# Substitutions in a minibinder against a thioesterase domain-containing protein

The target was a thioesterase domain-containing protein from Betaproteobacteria.

Target sequence: MNAMRLAQTLASNPFFQFAKLGTVNKNSEEHLRLGFDSFLKNHIGTLHAGALFTVAQADAHSNLVHALEQHNPGWKVATYTSQIFYERPAKGPVWVNTTAPTLDWEKRVAHTVSTLNSETDEPVAELHIEFRLTQGEL

Starting binder: MKKYYTIKAYFNGEEITIIAEEDEDGTVTYTYEKGDLTVTMTADKDGNVLSHSLSGLDIDDEDYIYDRDWFELFEDLLLKQ

Here is the predicted structure of the unmutated complex.
């Protein structure tokens, strides 16, 4: 299940192939991993904030879409508002963990929290997204 | 007292205007708005990026390069300042 979701995420955007996005196992689970190639680095020698955001957003979006497909068929994501906070410079590869989505059906929104972590499992950034949900065509 | 100024930048073949708001401690927030889209970046006085935000994006739009290009543009502003 997780492996299928990750494979779909990796195939979904040409940027992920360009960025050589991969996976890593942490705690017996597969997670998206962003490597430390020179084209992904800013002028200070750390990973670009935009690359960090893009990988974390993709993981968050795919987690929500997967949950909706399994538990709430006919609902889809329409728009989102996001904010990412950077706690430490990314001086090496990072891997992503996204919590199970929280659904608020009164407001028709979903919330996710994603953490980007260093190779030594130190937090690098934290992404918060609010997704607006809408009914798709049945 | 907050300071406000504008920055002209070039993005995807177009000149755009970015609003900068500098706080008393030297933290700067850069904002670009077009229609429903709002893109921000906040950096401290030393040029460290503290946060980004995006609002108004249609997630069915598969152009993730758009999101990355905005953050790269905003980070490059720090290099020129």
């Amino acid at each position: 299940m997780n492996a299928m979701r990750l494979a779909q995420t990796l195939a979904s955007n040409p940027f992920f192939q360009f960025a050589k996005l991969g996976t890593v196992n942490k705690n017996s689970e597969e997670h998206l991993r962003l490597g430390f190639d020179s084209f992904l680095k800013n002028h200070i020698g750390t990973l670009h904030a935009g690359a960090l955001f893009t990988v974390a957003q993709a993981d968050a979006h795919s987690n929500l879409v997967h949950a909706l497909e399994q538990h709430n068929p006919g609902w889809k994501v329409a728009t989102y508002t996001s904010q990412i906070f950077y706690e430490r410079p990314a001086k090496g590869p990072v891997w992503v963990n996204t919590t199970a989505p929280t659904l608020d059906w009164e407001k028709r929104v979903a919330h996710t929290v994603s953490t980007l972590n260093s190779e030594t499992d130190e937090p690098v950034a934290e992404l918060h997204i609010e997704f607006r949900l809408t009914q798709g065509e049945l | 007292m907050k300071k406000y100024y504008t920055i002209k930048a070039y993005f995807n073949g177009e000149e755009i205007t970015i609003i900068a708001e500098e706080d008393e401690d030297g933290t700067v927030t850069y904002t670009y708005e077009k229609g429903d889209l709002t893109v921000t970046m906040t950096a401290d006085k030393d040029g460290n990026v503290l946060s980004h935000s995006l609002s108004g994006l249609d997630i069915d739009d598969e152009d993730y390069i758009y999101d990355r290009d905005w953050f790269e543009l905003f980070e490059d502003l720090l290099l020129k300042q």

The structures and binding effects described here, however plausible, were computed rather than measured.

## D69->K

Binder D69 sat in the helix and had no lasting contact with the target. The D69->K variant was predicted to bind more strongly and became the template, the best design so far, on which the next candidate was built. K69 had no lasting contact either, and binder D67 left target F53. Reversing the charge may have helped, but the contacts did not explain the gain.

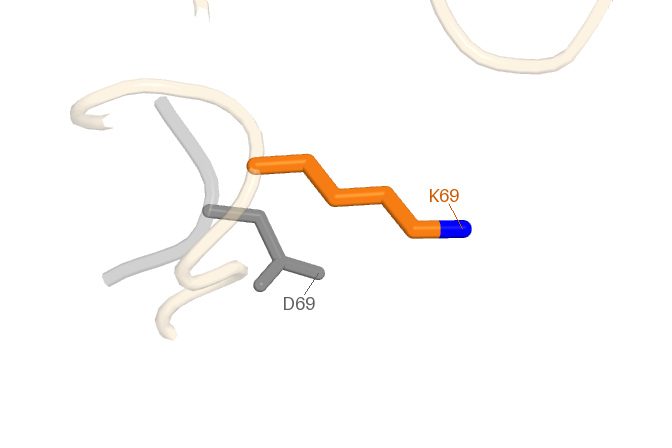
D69->K, with the old side chain gray and the new one orange; target residues, blue in other close-ups, are too distant to be drawn. Here and below, any dashes link polar atoms that lie close in one sampled model; the text follows the consensus of the predictions, so the two can differ.

## Y66->W

Binder Y66, also in the helix, rested against target F53. Compared with the template, Y66->W had a negative computed effect on binding and was dropped. W66 found no stable partner, suggesting that the larger ring could not sit where tyrosine had.

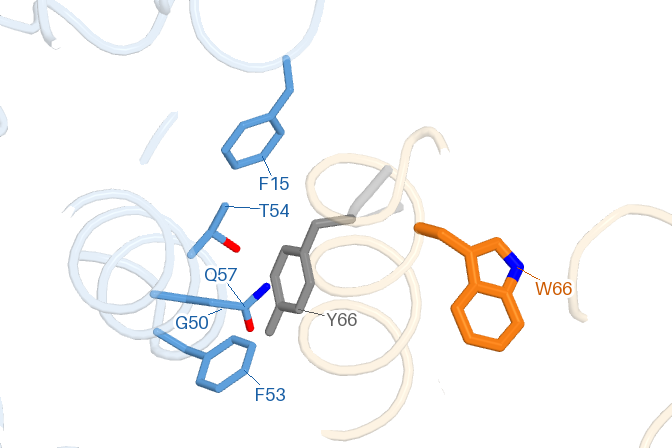
Y66->W with target F15, F53, T54 and Q57.

## S53->E

Binder S53, in the fifth strand, lay against target Q83. The predicted verdict on S53->E was reduced binding, so serine stayed. E53 only grazed target T81, S82 and Q83, although binder G56 gained a backbone hydrogen bond with target Y80. A longer, charged side chain apparently suited this stretch of paired strands less well.

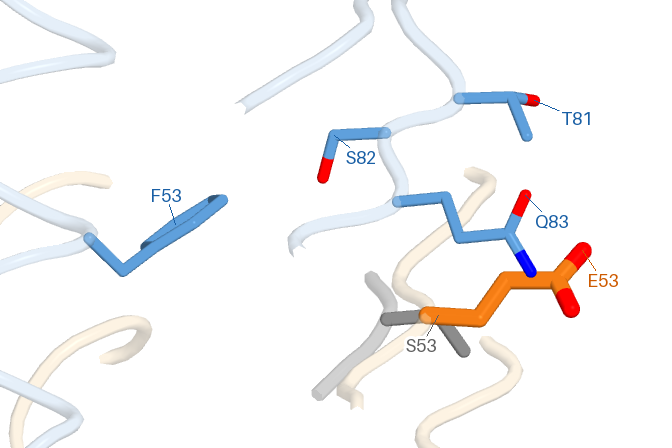
S53->E with target T81, S82 and Q83.

## H52->Q and E72->Y

Binder strand residue H52 touched target F53 and Y86, hydrogen-bonded to Y86 and paired its backbone with target I84. Binder helix residue E72 just brushed target H48. The expected effect of H52->Q with E72->Y on affinity was beneficial, and both entered the template.

Q52 preserved the histidine's contacts, while Y72 settled against target H48, G50 and A51. Glycine and alanine leave room for a ring to lie close to a helix, which offered a plausible explanation, but neither substitution was tested alone.

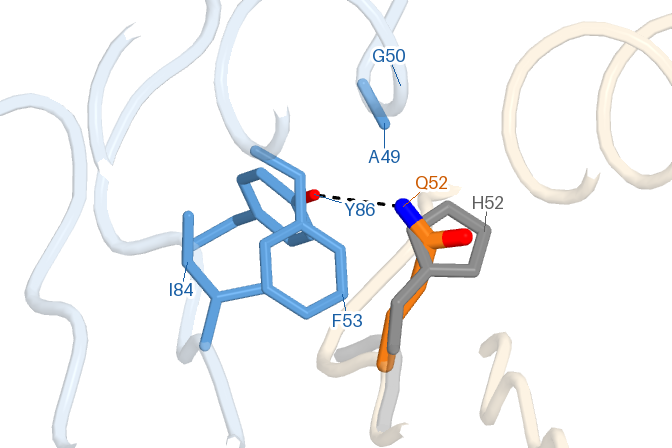
H52->Q with target F53, I84 and Y86.

## Q52->R and D76->L

Binder Q52 contacted target F53, I84 and Y86, while binder D76, in the helix, skimmed target H48. With Q52->R and D76->L, the modelled complex seemed far more loosely bound, and the pair was discarded. The binder could not be placed reliably, leaving its contacts unknown. Arginine may have crowded the strand pairing, or leucine may have removed a useful polar group.

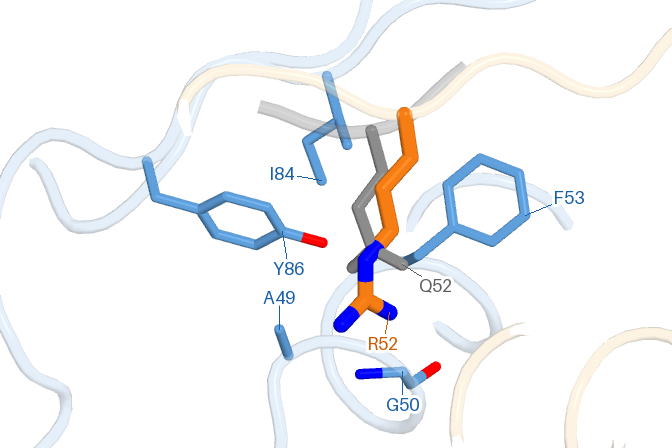
Q52->R with target F53, I84 and Y86.

## R68->A

Binder helix residue R68 had no persistent target contact in this template. With R68->A, predicted binding held about steady, and arginine was retained. A68 touched target F53 and T54, binder I65 reached target L10, and binder D67 hydrogen-bonded to target Y80, but binder Q52 left target F53. Gains and losses may have cancelled out.

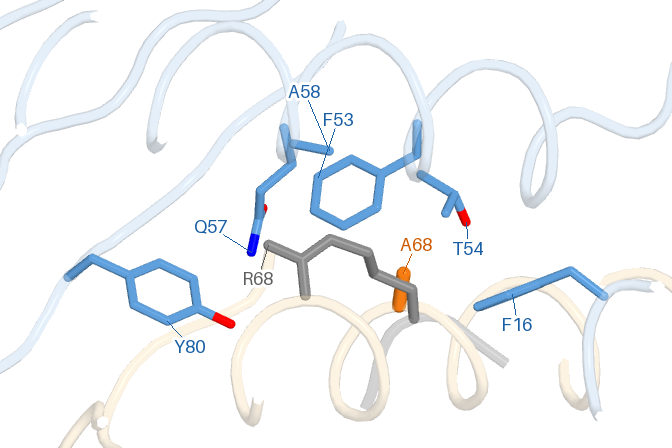
R68->A with target F53, T54 and Y80.

## R68->Q and L79->N

Binder R68 still lacked a stable partner, while L79, near the end of the binder's helix, leaned on target H43 and hydrogen-bonded to it through its backbone. The R68->Q, L79->N variant was predicted to bind less strongly and was set aside.

Q68 touched target T54, and N79 still touched and hydrogen-bonded to target H43. Binder D67 again bonded to target Y80, and binder Q52 again left target F53. Losing leucine's nonpolar surface could have been costly, though the two effects could not be separated.

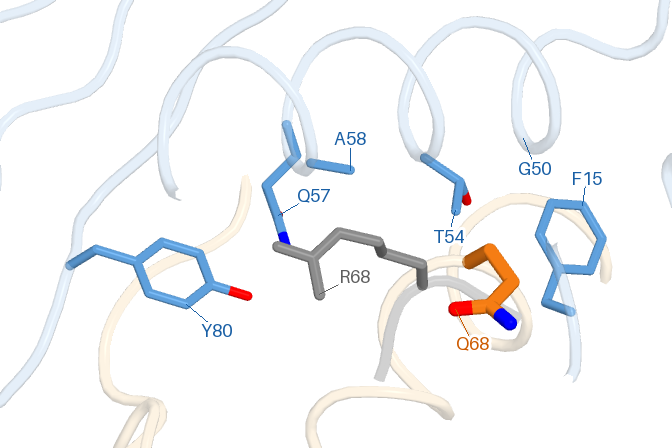
R68->Q with target F15, T54 and Y80.

## L54->I and F71->K

Binder strand residue L54 touched target Y80 and paired its backbone with target S82. Binder helix residue F71 lay against target F53. Relative to the template, the computed outcome of L54->I with F71->K was positive for binding, and both were carried forward.

I54 kept the backbone bond and now touched target F53. K71 ran along target G50, F53, T54 and Q57, hydrogen-bonding to Q57. Binder Y66 also reached target A58 and H61, while some packing against target Y86 and A49 lapsed. Lysine's hydrocarbon stem and polar tip may have suited this mixed surface, with isoleucine helping to cover F53, but the credit belonged to the pair.

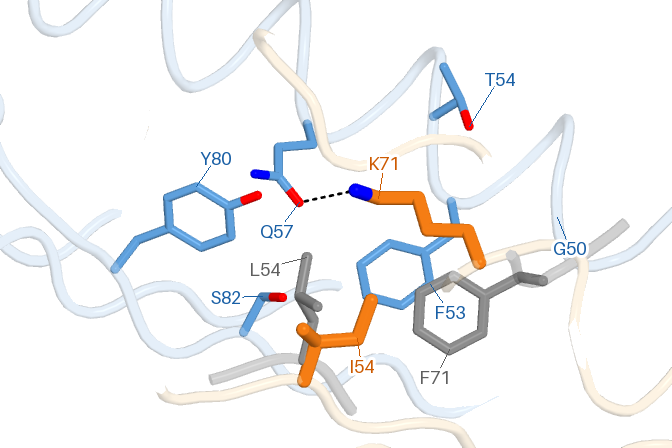
F71->K and L54->I with target F53, T54, Q57, Y80 and S82.

## E75->K and D76->A

In the binder's helix, E75 hydrogen-bonded to target N42, H48 and the backbone of A49, and D76 also bonded to target H48. The predicted verdict on E75->K with D76->A was greatly reduced binding, so both acids stayed.

Neither new residue held on to the target. The binder shifted, separating its K71 from target Q57 and its Y66 from target H61. The carboxylates had probably anchored this end of the helix by accepting hydrogen bonds, which neither new side chain could do.

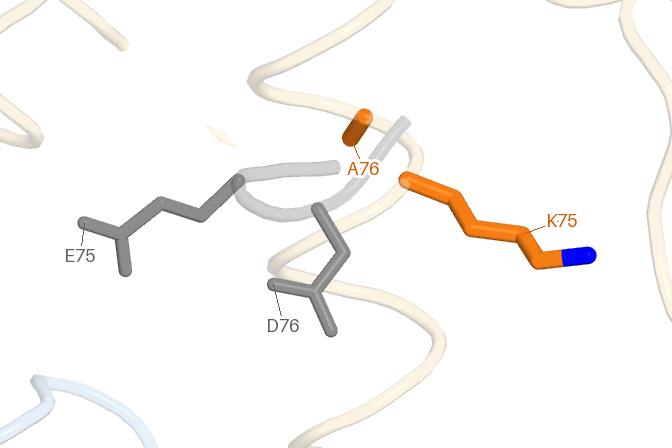
E75->K and D76->A, with the old binder laid onto the new pose and no target residue near enough to draw.

## Q52->V

Binder Q52 touched target F53 and hydrogen-bonded to target Y86 and the I84 backbone. The expected effect of Q52->V on affinity was detrimental, and glutamine remained. V52 kept the F53 and I84 contacts but lost the bond to Y86, and binder Y66 left target A58 and H61. Valine generally favors strands, but a polar group reaching Y86 seemed to matter more.

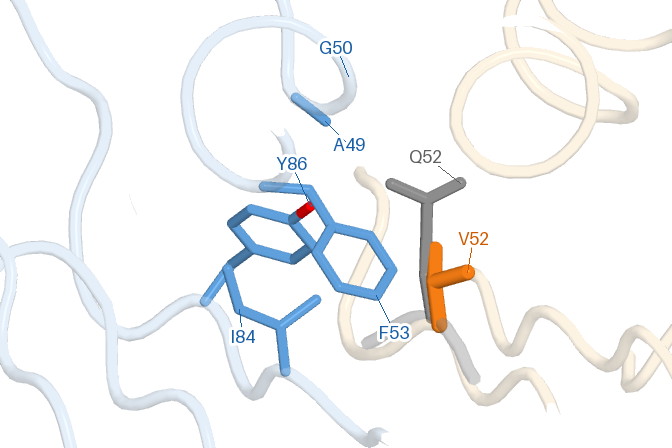
Q52->V with target F53, I84 and Y86.

## R68->M

By now, binder R68 rested against target F15. With R68->M, the modelled complex seemed more tightly bound, and this candidate became the template.

M68 touched both F15 and T54 on the target. Binder I54 and L57 gained contacts with target Y80, although binder Y66 left target A58 and H61. Alanine had reached T54 without a benefit, so that contact alone seemed insufficient. Methionine's long, flexible, nonpolar chain probably helped by spanning F15 and T54.

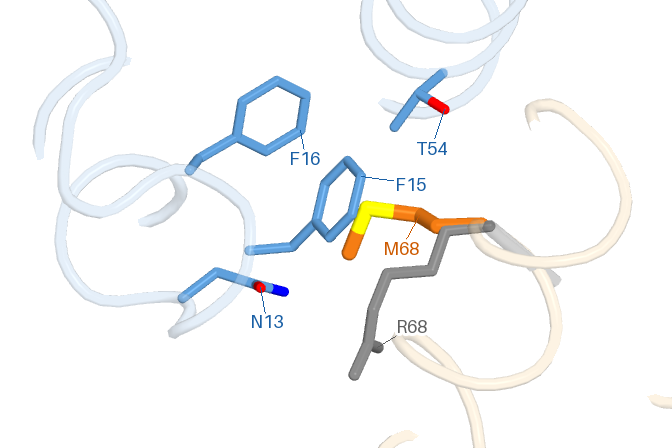
R68->M with target N13, F15, F16 and T54.

## D67->L

Binder helix residue D67 hydrogen-bonded to target Y80. With D67->L, predicted binding weakened sharply, and the candidate was rejected. L67 touched Y80 without the hydrogen bond, and binder L57 and I59 lost their backbone bonds to target Y80 and A78, respectively. Aspartate may therefore have steadied the neighboring backbone pairing as well.

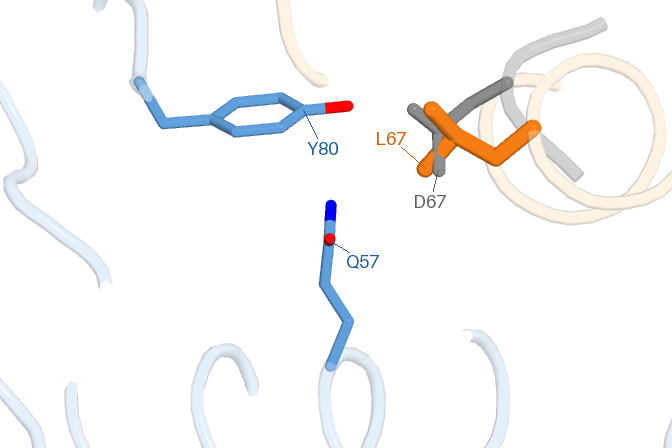
D67->L with target Q57 and Y80.

## D67->E

This candidate lengthened binder D67, the hydrogen-bond partner of target Y80, while keeping its charge. The D67->E variant was predicted to bind about as strongly, and the template stood. E67 only grazed Y80, and hydrogen bonds from binder L57 to target Y80 and binder K71 to target Q57 disappeared. The contacts did not explain this tolerance, but the contrast with leucine suggested that acidic character mattered more than the exact bond.

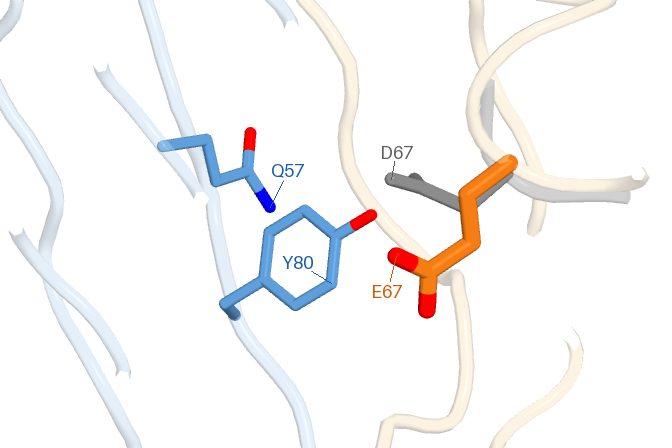
D67->E with target Q57 and Y80.

## I65->V and M68->A

In the binder's helix, I65 brushed target N13 and P14, and M68 spanned target F15 and T54. Against the template, I65->V with M68->A was computed to be negative for binding, and neither was kept. V65 remained marginal, while A68 touched F15 but not T54. This fitted a benefit from methionine's reach, though valine could also have contributed.

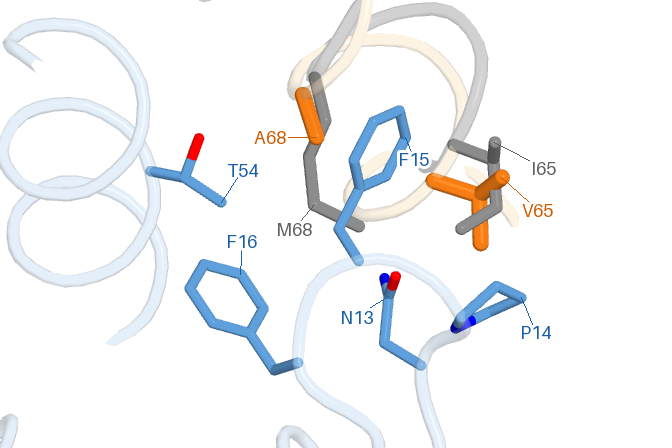
M68->A and I65->V with target N13, P14, F15 and T54.

## S51->M and S53->H

Binder strand residues S51 and S53 lay against target F85 and Q83, respectively. The predicted verdict on S51->M with S53->H was much weaker binding, so both serines stayed.

M51 touched target Q83 and F85, and H53 touched target T81 and Q83. Elsewhere, binder I54 left target Y80, and binder E75 and L79 lost packing against target N42. The added bulk may have strained the overall fit despite making more local contact.

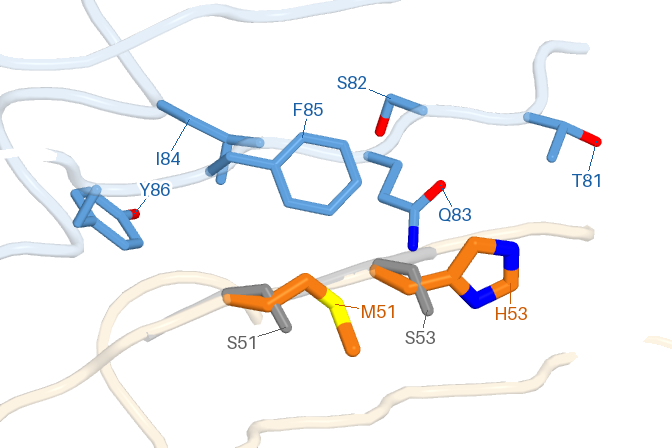
S51->M and S53->H with target T81, Q83 and F85.

## S51->R and L57->Y

Binder S51 touched target F85, while L57, in the same strand, leaned on target Y80 and paired with its backbone. The expected effect of S51->R with L57->Y on affinity was detrimental, and the template was unchanged. R51 and Y57 kept the same neighbors, but the backbone bond to Y80 vanished. The larger ring may have disturbed the pairing, although arginine's share was unknown.

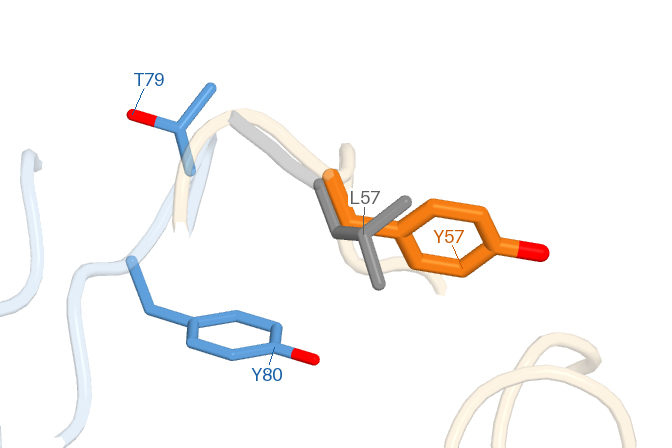
L57->Y with target T79 and Y80.

## L57->S

Here binder L57, which both touched and backbone-bonded to target Y80, was changed alone. With L57->S, predicted binding weakened, and leucine was retained. S57 made a backbone hydrogen bond to target T79 instead. Binder I54 left target Y80, and binder I59 lost its contact with target H61 and its bond to target A78. Leucine's nonpolar bulk had probably held this segment in place.

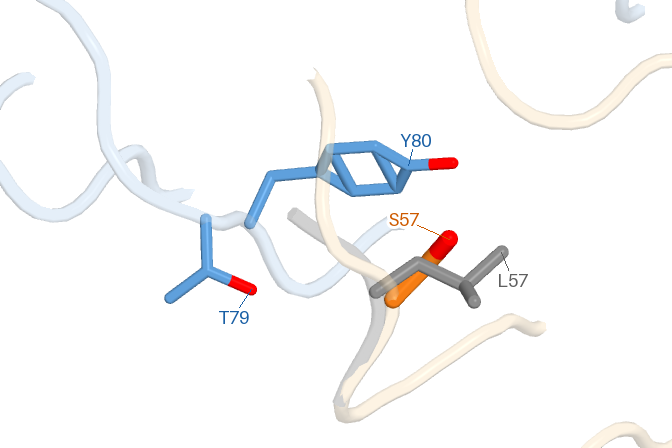
L57->S with target T79 and Y80.

## The final design and what the target wanted

The best design overall: MKKYYTIKAYFNGEEITIIAEEDEDGTVTYTYEKGDLTVTMTADKDGNVLSQSISGLDIDDEDYIYDMKWKYLFEDLLLKQ

It carried H52->Q, L54->I, R68->M, D69->K, F71->K and E72->Y, and was predicted to bind far more strongly than the starting binder, with a confidently modelled interface.

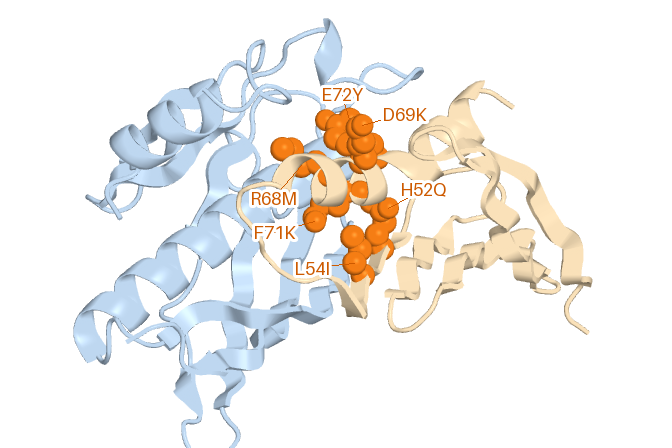
The final complex, with the target pale blue, the binder pale orange and side chains that differ from the start as orange spheres.

The predictions favored backbone pairing of binder L50, Q52, I54, L57 and I59 with target Y86, I84, S82, Y80 and A78, respectively. Along this edge of the binder, they favored small residues at 53 and perhaps 51, a neutral hydrogen-bonding side chain at 52, and aliphatic ones at 54 and 57 beside target Y80. Binder I59, never varied, nestled among target H61, V77, Y80 and F131.

On the binder's helix, they favored an acid at 67, a long nonpolar chain at 68 across target F15 and T54, and, for unclear reasons, lysine at 69. Paired substitutions also supported lysine at 71 reaching target Q57, an aromatic ring at 72 over target G50 and A51, acids at 75 and 76 by target H48, and leucine at 79 against target H43.

The largest predicted losses marked what to avoid: enlarging binder positions 51 and 53 together, removing the acids at both 75 and 76, combining Q52->R with D76->L, or putting leucine at 67.